A nanobody against an RNA-binding S4 domain-containing protein

The starting design is a 121-residue nanobody that sits against the strands and neighbouring loops of an RNA-binding S4 domain-containing protein from 16SrII. All structures and binding effects described here are computed, and none is measured.

Target sequence: MIKKFIVEINFNGVRLDDFVTSKIGLTKNQVHKLIANDQVLVNNVLVKKSNILKSRDLITINLSTLIEKSNFLFPINLNLDIIYEDDWAPKRPKYRVN

Starting nanobody: EVQLVESGGGTVQPGGSLRLSCEVSGTTLGINSMGWDRQAPGKQRELVATIFWNGEIFYADSVKGRFAISRDKDKNTVYLEMNNLKPEDTAVYYCDVQLIDAVNGNRKISWGQGTQVTVSS

Predicted starting complex, target first:
């Protein structure tokens, strides 16, 4: 199960782990495990649990690992070979999943 | 140097339609998202609609099914088609853009000057 959230203005400046805890009804320790397992993306990029969110960030949470480990969304910002086809934010090769 | 050019506001009767547009220019940063917020007199600014670089779209519940956001990636332009307008939609609508520096991940939100939308009989 994949859940997606937009960071609303009242959450600007909030840590990633605090935001996710407020949204999905898990304990903070469970949220830390999600983040450590690469199950949480900010703008399609993996970040630290302490990452400070900005209004309009896109948060993607993959809860499928609680059931099975498959179909992750992985960041692609490592060793990027991205070519921008337009001026919108970096188009990276999406993820290596699994 | 980031410039947001908005157009399309105005006055309509209840049930009417308007189309807003907003073009961003003057930046070398990537566009992470574009969209609109609105602020009615005496109310807090609220998100109306946002479209992300990957095509993900979010709407406020109050406009879902009546408003449609779209983009023209070649022109860095986003459109908001507002249908079945109601008096409670009366507000100043601000175009917004979130820019991201691909090298360091730093993000910046810029806002337009706003355009008035008035729905009254």
């Amino acid at each position: 199960m994949i859940k997606k959230f937009i960071v609303e203005i009242n959450f600007n400046g909030v840590r990633l782990d605090d935001f996710v805890t407020s949204k999905i009804g898990l304990t903070k320790n469970q949220v830390h495990k999600l983040i450590a397992n690469d199950q949480v993306l900010v703008n399609n990029v993996l970040v630290k649990k302490s990452n400070i969110l900005k209004s309009r960030d896109l948060i993607t949470i993959n809860l499928s690992t609680l059931i099975e480990k498959s179909n992750f969304l992985f960041p692609i910002n490592l060793n990027l070979d991205i070519i921008y086809e337009d001026d919108w934010a970096p188009k990276r090769p999406k993820y290596r999943v699994n | 140097e980031v410039q947001l050019v908005e157009s399309g506001g105005g006055t309509v009767q209840p049930g009417g339609s308007l189309r807003l547009s907003c073009e961003v220019s003057g930046t070398t940063l990537g566009i992470n998202s574009m969209g609109w917020d609105r602020q009615a007199p005496g109310k807090q600014r609220e998100l109306v609609a946002t479209i992300f670089w990957n095509g993900e779209i979010f709407y406020a519940d109050s406009v879902k099914g009546r408003f449609a956001i779209s983009r023209d990636k070649d022109k860095n332009t986003v459109y908001l088609e507002m249908n079945n307008l109601k008096p409670e939609d009366t507000a100043v609508y601000y175009c917004d853009v979130q820019l991201i520096d691909a090298v360091n991940g730093n993000r910046k939100i810029s806002w337009g000057q706003g355009t008035q939308v008035t729905v009254s009989s």

Numbering is sequential along each chain and follows no antibody scheme. From CDR2, the binder's Phe52 and Phe58 lie against the target's Ile6 and Leu58, while its Glu56 pairs with the target's Lys4. The binder's Asp37 (framework) and Asp96 (CDR3) form salt bridges with the target's Arg56, and its Arg107 forms one with the target's Asp57. CDR1 and nearby framework residues meet the target's Asp86 to Ala89. Each trial is made on the best design so far, called the baseline, and compared with it.

Trial 1. The F52I variant shows reduced predicted binding. In the baseline, this CDR2 ring rests on the target's Ile6, Arg56, Asp57 and Leu58. With isoleucine, no reliable pose emerges. The replacement is still hydrophobic, but a smaller, branched side chain probably cannot cover the same surface as a flat ring. Phe52 stays.

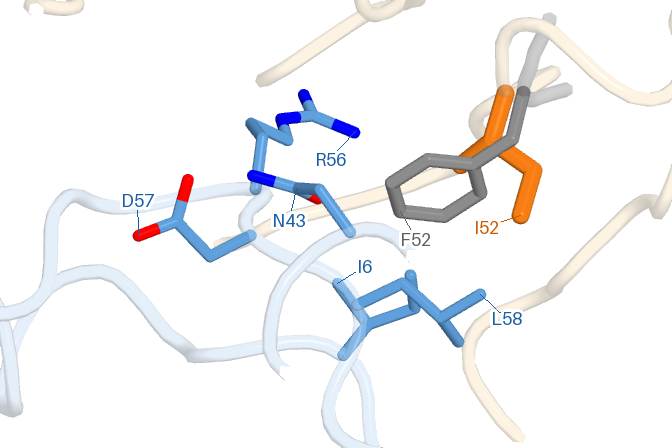
F52I beside the target's Ile6, Arg56, Asp57 and Leu58, with the old side chain gray, the new one orange and target residues blue. Each close-up shows one of several predicted models, with close polar atoms joined by dashes; the discussion ignores those that don't recur across predictions.

Trial 2. The binder is altered by A102L, and its modelled grip loosens. Ala102, in CDR3, only grazes the target's Tyr84 and Pro90, and the leucine variant cannot be placed with confidence. The extra bulk may disturb the loop, though such faint contacts do not establish a cause. The replacement is dropped.

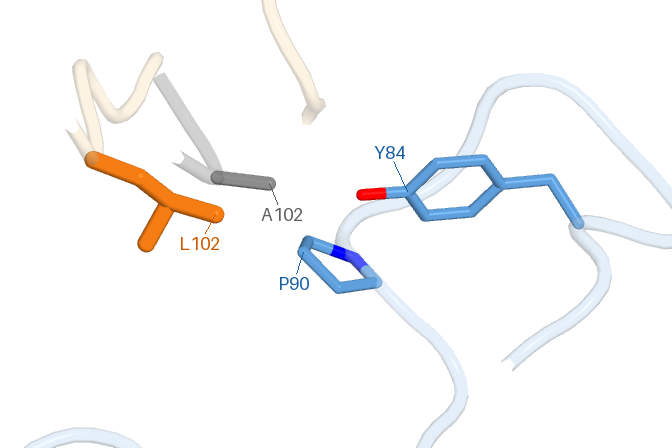
A102L laid onto the earlier pose, near the target's Tyr84 and Pro90.

Trial 3. F52M+W53V+I100W+I109W is worth a look, because it is predicted to impair binding. In CDR2 it removes the Phe52 ring and the Trp53 ring, which lies on the target's Asn44 and Trp88. In CDR3 it puts bulky tryptophans where isoleucines meet the target's Ala89 (position 100) and Ser55 and Arg56 (position 109). The pose becomes uncertain. Losing Phe52 may contribute, as in trial 1, but the effects cannot be separated. None is kept.

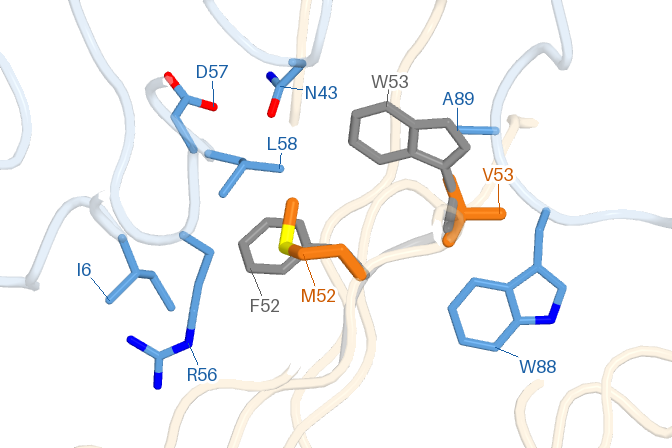
F52M and W53V laid onto the earlier pose, with the target's Ile6, Arg56, Leu58 and Trp88.

Trial 4. Note on G30F: predicted binding goes down. Gly30, in CDR1, brushes the target's Asp87 and Ala89, and the variant has no dependable pose. Glycine permits backbone shapes that other residues resist, so the loop may need that freedom or lack room for a ring. Gly30 remains.

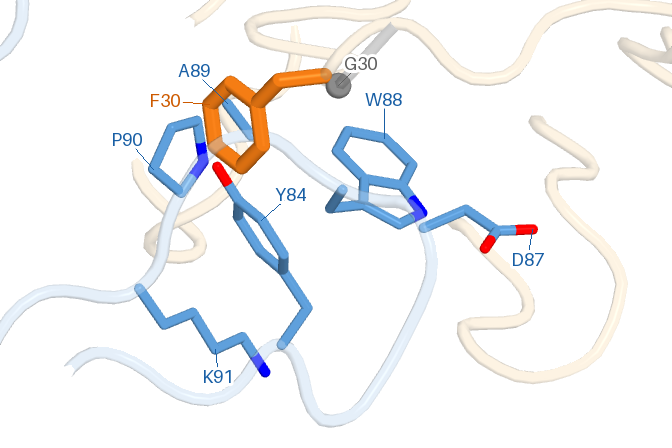
G30F laid onto the earlier pose, near the target's Asp87, Trp88 and Ala89.

Trial 5. The L29S variant shows improved predicted binding. Leu29, in CDR1, hardly reaches the target's Asp87, and serine makes no lasting contact. Elsewhere, the binder's Leu47 gains packing on the target's Glu8 and Ile9, and its Asp96 on the target's Arg56. The binder's Lys73 lets go of the target's Asp86 and Trp88, and its Arg107 loses a hydrogen bond to the backbone of the target's Ile52. The benefit seems indirect, perhaps arising from how CDR1 settles around a small polar residue. This variant becomes the baseline.

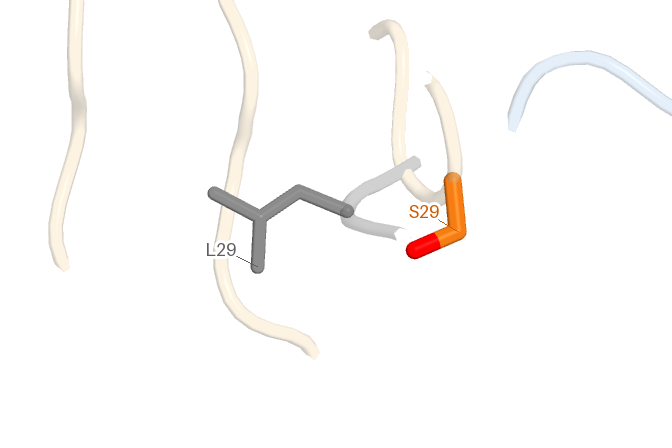
L29S, with no target residue close enough to be drawn.

Trial 6. The binder is altered by N104T, and its computed grip tightens. Neither asparagine nor threonine at this CDR3 position holds a steady contact with the target, and the binder's Leu47 loses its packing on the target's Glu8. These contacts do not explain the gain. The replacement joins L29S in the baseline.

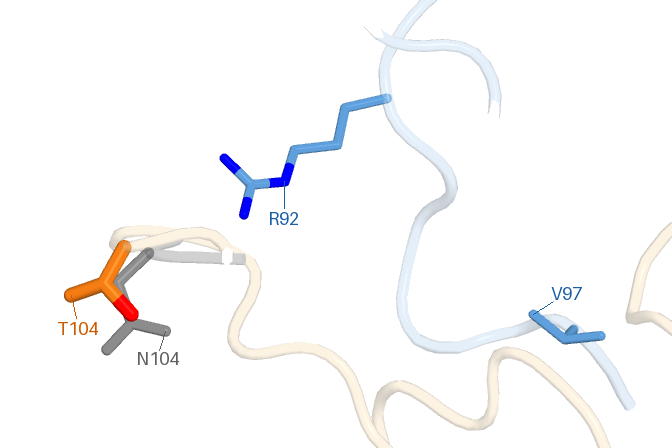
N104T, with the target's Arg92 and Val97.

Trial 7. F58L deserves a look, because it is predicted to impair binding severely. The binder's Phe58, in CDR2, spans the target's Lys4, Phe5, Ile6 and Leu58, and with leucine the complex has no trustworthy pose. Hydrophobicity alone appears insufficient here, where a broad ring can lie across several strand residues at once. The baseline keeps Phe58.

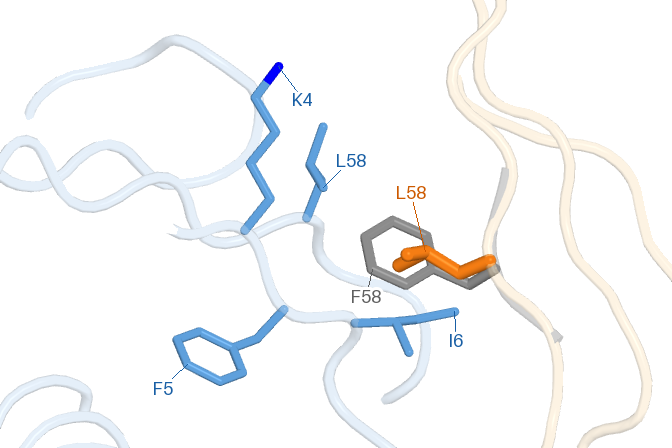
F58L laid onto the earlier pose, against the target's Lys4, Phe5, Ile6 and Leu58.

Trial 8. Note on N54D: predicted binding falls sharply. Asn54, in CDR2, just skims the target's Leu58, whereas aspartate forms a salt bridge with the target's Lys4. The binder's Gly30 and Ile31 gain backbone hydrogen bonds to the target's Asp87, but its Leu47 and Thr50 leave the target's Ile6, and Leu47 also leaves Ile9. The binder's Glu56 already pairs with the same lysine, so two neighbouring acids may compete or repel. The baseline is unchanged.

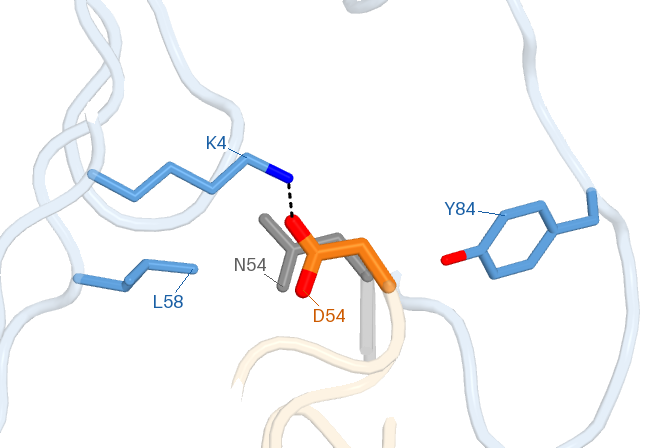
N54D with the old binder laid onto the new pose, near the target's Lys4 and Leu58.

Trial 9. The S29L variant shows greatly reduced predicted binding. Neither residue touches the target steadily, yet with leucine restored the binder's Leu47 comes off the target's Ile9, and its Ile100 off the target's Asn43. The result agrees with trial 5 and again suggests that this CDR1 position acts through the binder's shape or placement. Ser29 stays.

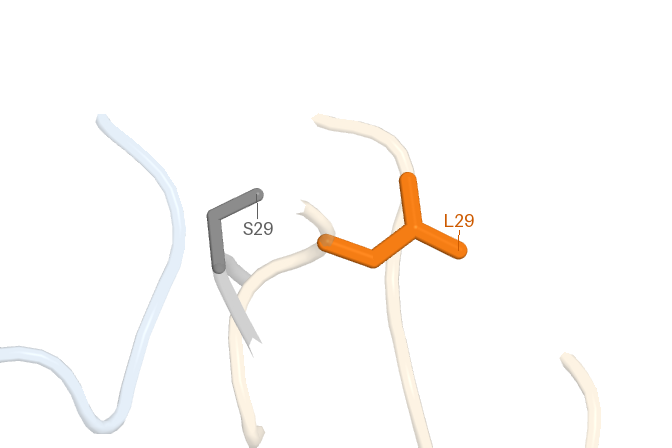
S29L with the old binder laid onto the new pose and no target residue near enough to draw.

Trial 10. The binder is altered by F58P, and its modelled grip loosens greatly. Proline removes the aromatic surface that covers the target's Lys4, Phe5, Ile6 and Leu58, and no clear pose remains. It may also distort the binder's backbone, but since leucine fares badly too, loss of the ring is the likelier shared cause. The replacement is discarded.

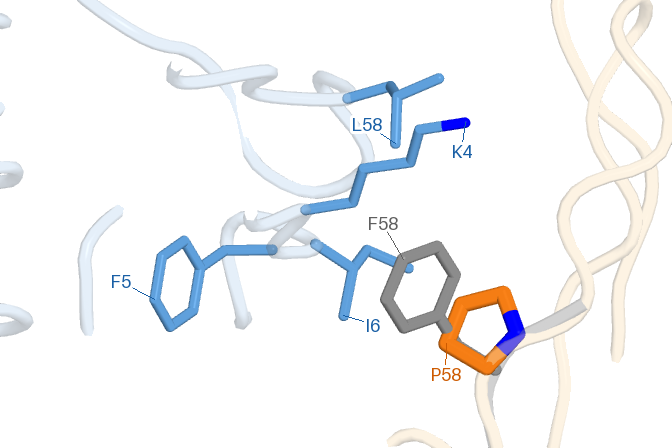
F58P laid onto the earlier pose, against the target's Lys4, Phe5, Ile6 and Leu58.

Trial 11. W53S+N54D+E56T+R107K merits a look, because it is predicted to improve binding. In CDR2, Ser53 gives up the tryptophan's packing on the target's Asn43, Asn44 and Leu58. Asp54 takes over the salt bridge to the target's Lys4 from Glu56, while Thr56 hydrogen-bonds to that lysine and packs on both it and the target's Leu58. In CDR3, Lys107 preserves arginine's packing on the target's Lys54 and salt bridge to Asp57, and adds a hydrogen bond to the backbone of the target's Ser55. The pose shifts, and the binder's Gln98 gains a hydrogen bond to the backbone of the target's Arg56.

The binder's Leu47 and Thr50 lose the same packing as in trial 8, so that loss alone is unlikely to explain the earlier decline. Asp54 may suit the site once the neighbouring acid is gone, although no single replacement can be credited. All four enter the baseline.

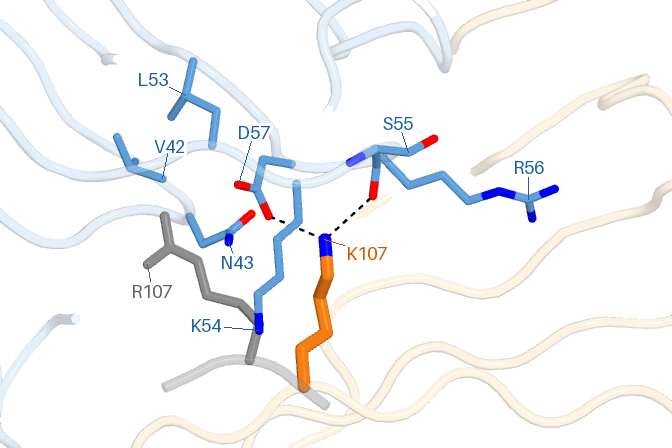
R107K among the target's Lys54, Ser55, Arg56 and Asp57.

Trial 12. Note on G30P: predicted binding drops steeply. Neither glycine nor proline has a stable contact here, but the binder's Ile100 parts from the target's Asn43, and its Lys107 stops packing on the target's Lys54. Together with G30F, this suggests that CDR1 needs a small, flexible residue at this position. Gly30 is retained.

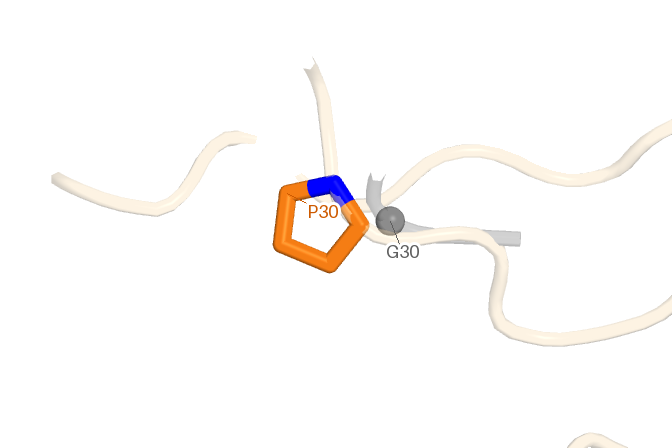
G30P, with no target residue close enough to be shown.

Trial 13. The I109L variant shows weaker predicted binding. Ile109, in CDR3, now only brushes the target's Arg56. Leucine packs against it, and the binder's Thr50 regains the target's Ile6. However, the binder's Gln98 and Lys107 lose their hydrogen bonds to the backbone of the target's Arg56 and Ser55, respectively. The added packing may come at the cost of CDR3's alignment. Ile109 stays.

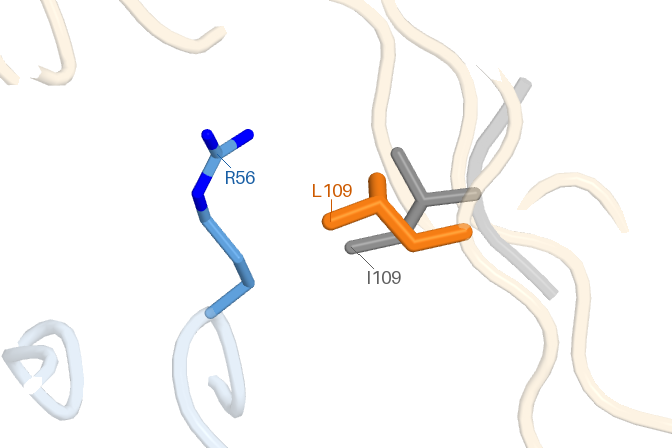
I109L beside the target's Arg56.

Trial 14. The binder is altered by N32S+Q98I+G105V+K107T, and its predicted grip slackens. In CDR1, the shorter Ser32 loses asparagine's hydrogen bond to the target's Asn43. In CDR3, Ile98 still packs on the target's Arg56 but has no amide to bond with its backbone. Thr107 exchanges the links to the target's Ser55 and Asp57 for a backbone hydrogen bond with the target's Lys54. Val105 packs on the target's Val45, where glycine only grazed its Tyr95. The pose moves, and the binder's Thr28, Gly30 and Ile31 gain hydrogen bonds to the target's Asp87. The lost polar contacts plausibly outweigh these gains, though their separate roles are unknown. The set is dropped.

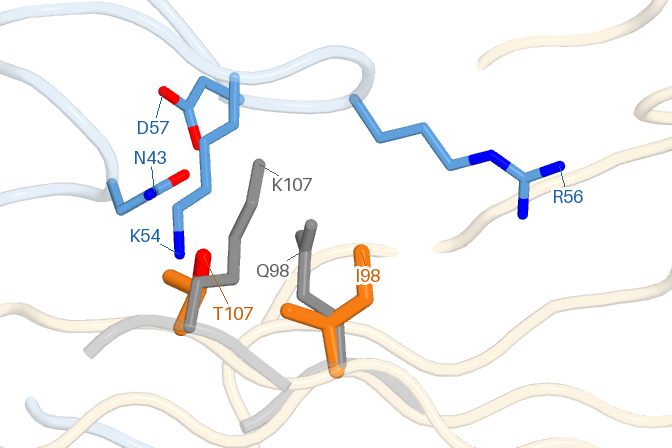
K107T and Q98I with the old binder laid onto the new pose, near the target's Lys54, Arg56 and Asp57.

Trial 15. Q98R is worth a look, because it is predicted to weaken binding greatly. Arginine at this CDR3 position keeps glutamine's contacts with the target's Arg56 and adds a salt bridge to the target's Asp57. Meanwhile, the binder's Asn32 and Lys107 lose their hydrogen bonds to the target's Asn43 and Ser55, respectively. Lys107 already pairs with that aspartate, so another long, positive side chain may crowd the site. Gln98 remains.

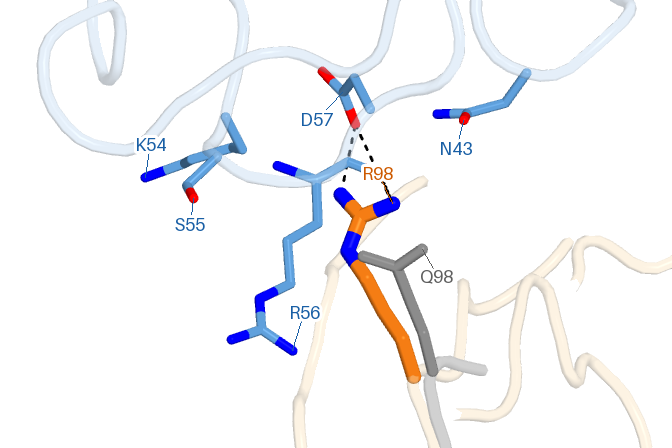
Q98R among the target's Asn43, Ser55, Arg56 and Asp57.

Trial 16. Note on F58H+T104Y+K107F+I109Y: computed binding goes far down. In CDR2, a smaller, polar histidine replaces the ring lying on the target's Lys4 to Ile6 and Leu58. In CDR3, Phe107 cannot supply lysine's salt bridge to the target's Asp57. Tyrosines replace Thr104, which skims the target's Tyr95 and Arg96, and Ile109, which skims its Arg56. No confident placement results. The result fits the sensitivity of the binder's Phe58 but does not isolate it. None is carried forward.

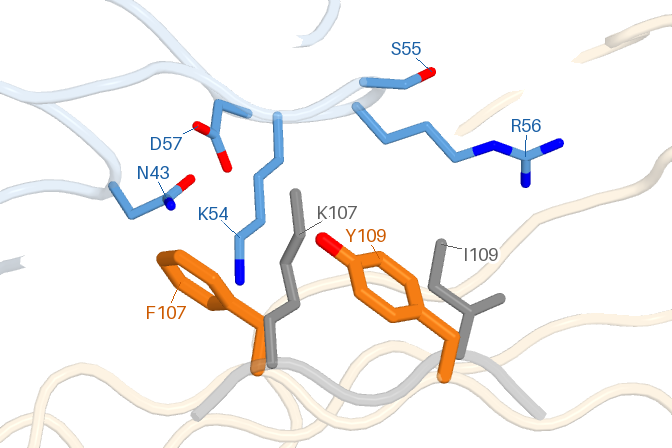
K107F and I109Y laid onto the earlier pose, near the target's Lys54, Ser55, Arg56 and Asp57.

Trial 17. The D54F+T56S+I100V+A102G variant shows much weaker predicted binding, and its pose is unresolved. In CDR2, Phe54 removes the charge paired with the target's Lys4, and Ser56 lacks a methyl group that may aid packing on the target's Lys4 and Leu58. In CDR3, Val100 shortens a side chain resting on the target's Asn43 and Tyr95, and Gly102 trims one that grazes its Lys94 and Tyr95. Any of these could contribute, and the baseline stands.

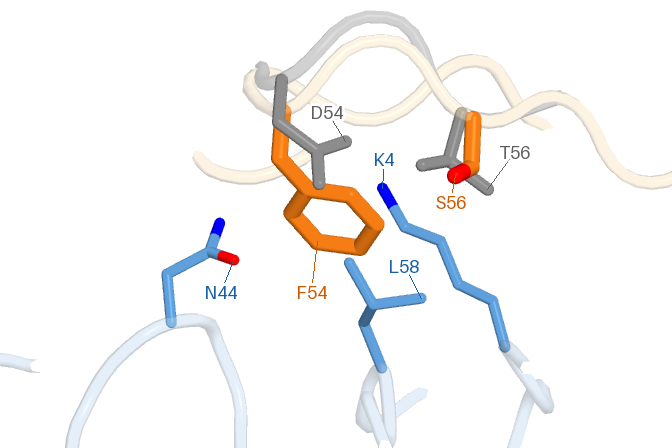
D54F and T56S laid onto the earlier pose, near the target's Lys4, Asn44 and Leu58.

The best design is that of trial 11, carrying L29S+W53S+N54D+E56T+N104T+R107K. It is predicted to bind far better than the starting design, with moderate confidence in the modelled interface.

Final nanobody: EVQLVESGGGTVQPGGSLRLSCEVSGTTSGINSMGWDRQAPGKQRELVATIFSDGTIFYADSVKGRFAISRDKDKNTVYLEMNNLKPEDTAVYYCDVQLIDAVTGNKKISWGQGTQVTVSS

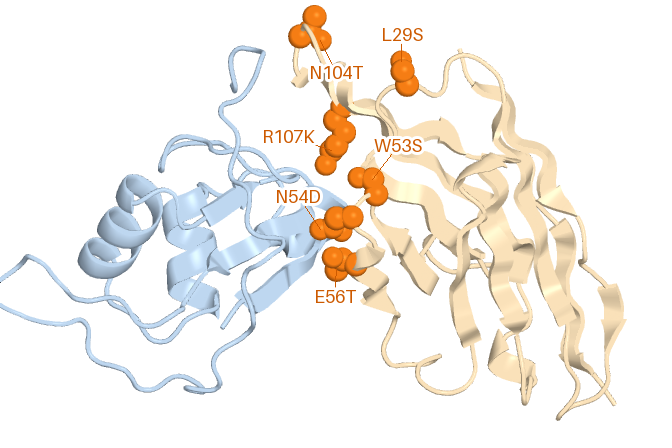
The final complex, with the target pale blue, the binder pale orange and side chains that differ from the start as orange spheres.

The predictions favor a binder that covers the target's strand surface around Ile6 and Leu58 with phenylalanines at its positions 52 and 58. Around that patch they favor matched polar partners. The target's Lys4 takes the binder's Asp54 and Thr56, a pairing favored only as part of a larger set. The target's Asp57 takes the binder's Lys107, and its Arg56 takes Asp37 and Asp96, neither of which is varied here. The binder's Gln98 offers a neutral amide to the backbone of the target's Arg56, while its Asn32 and Ile100 hold the target's Asn43. Away from steady contact, the binder does better with Ser29, Gly30 and Thr104.

The predictions disfavor non-aromatic replacements for either phenylalanine, leucine at 29 or 109, a bulky or rigid residue at 30, arginine at 98, and Asp54 added alone beside Glu56. On this target, an extra salt bridge or packing contact is no assurance of better predicted binding, especially when existing hydrogen bonds are lost with it.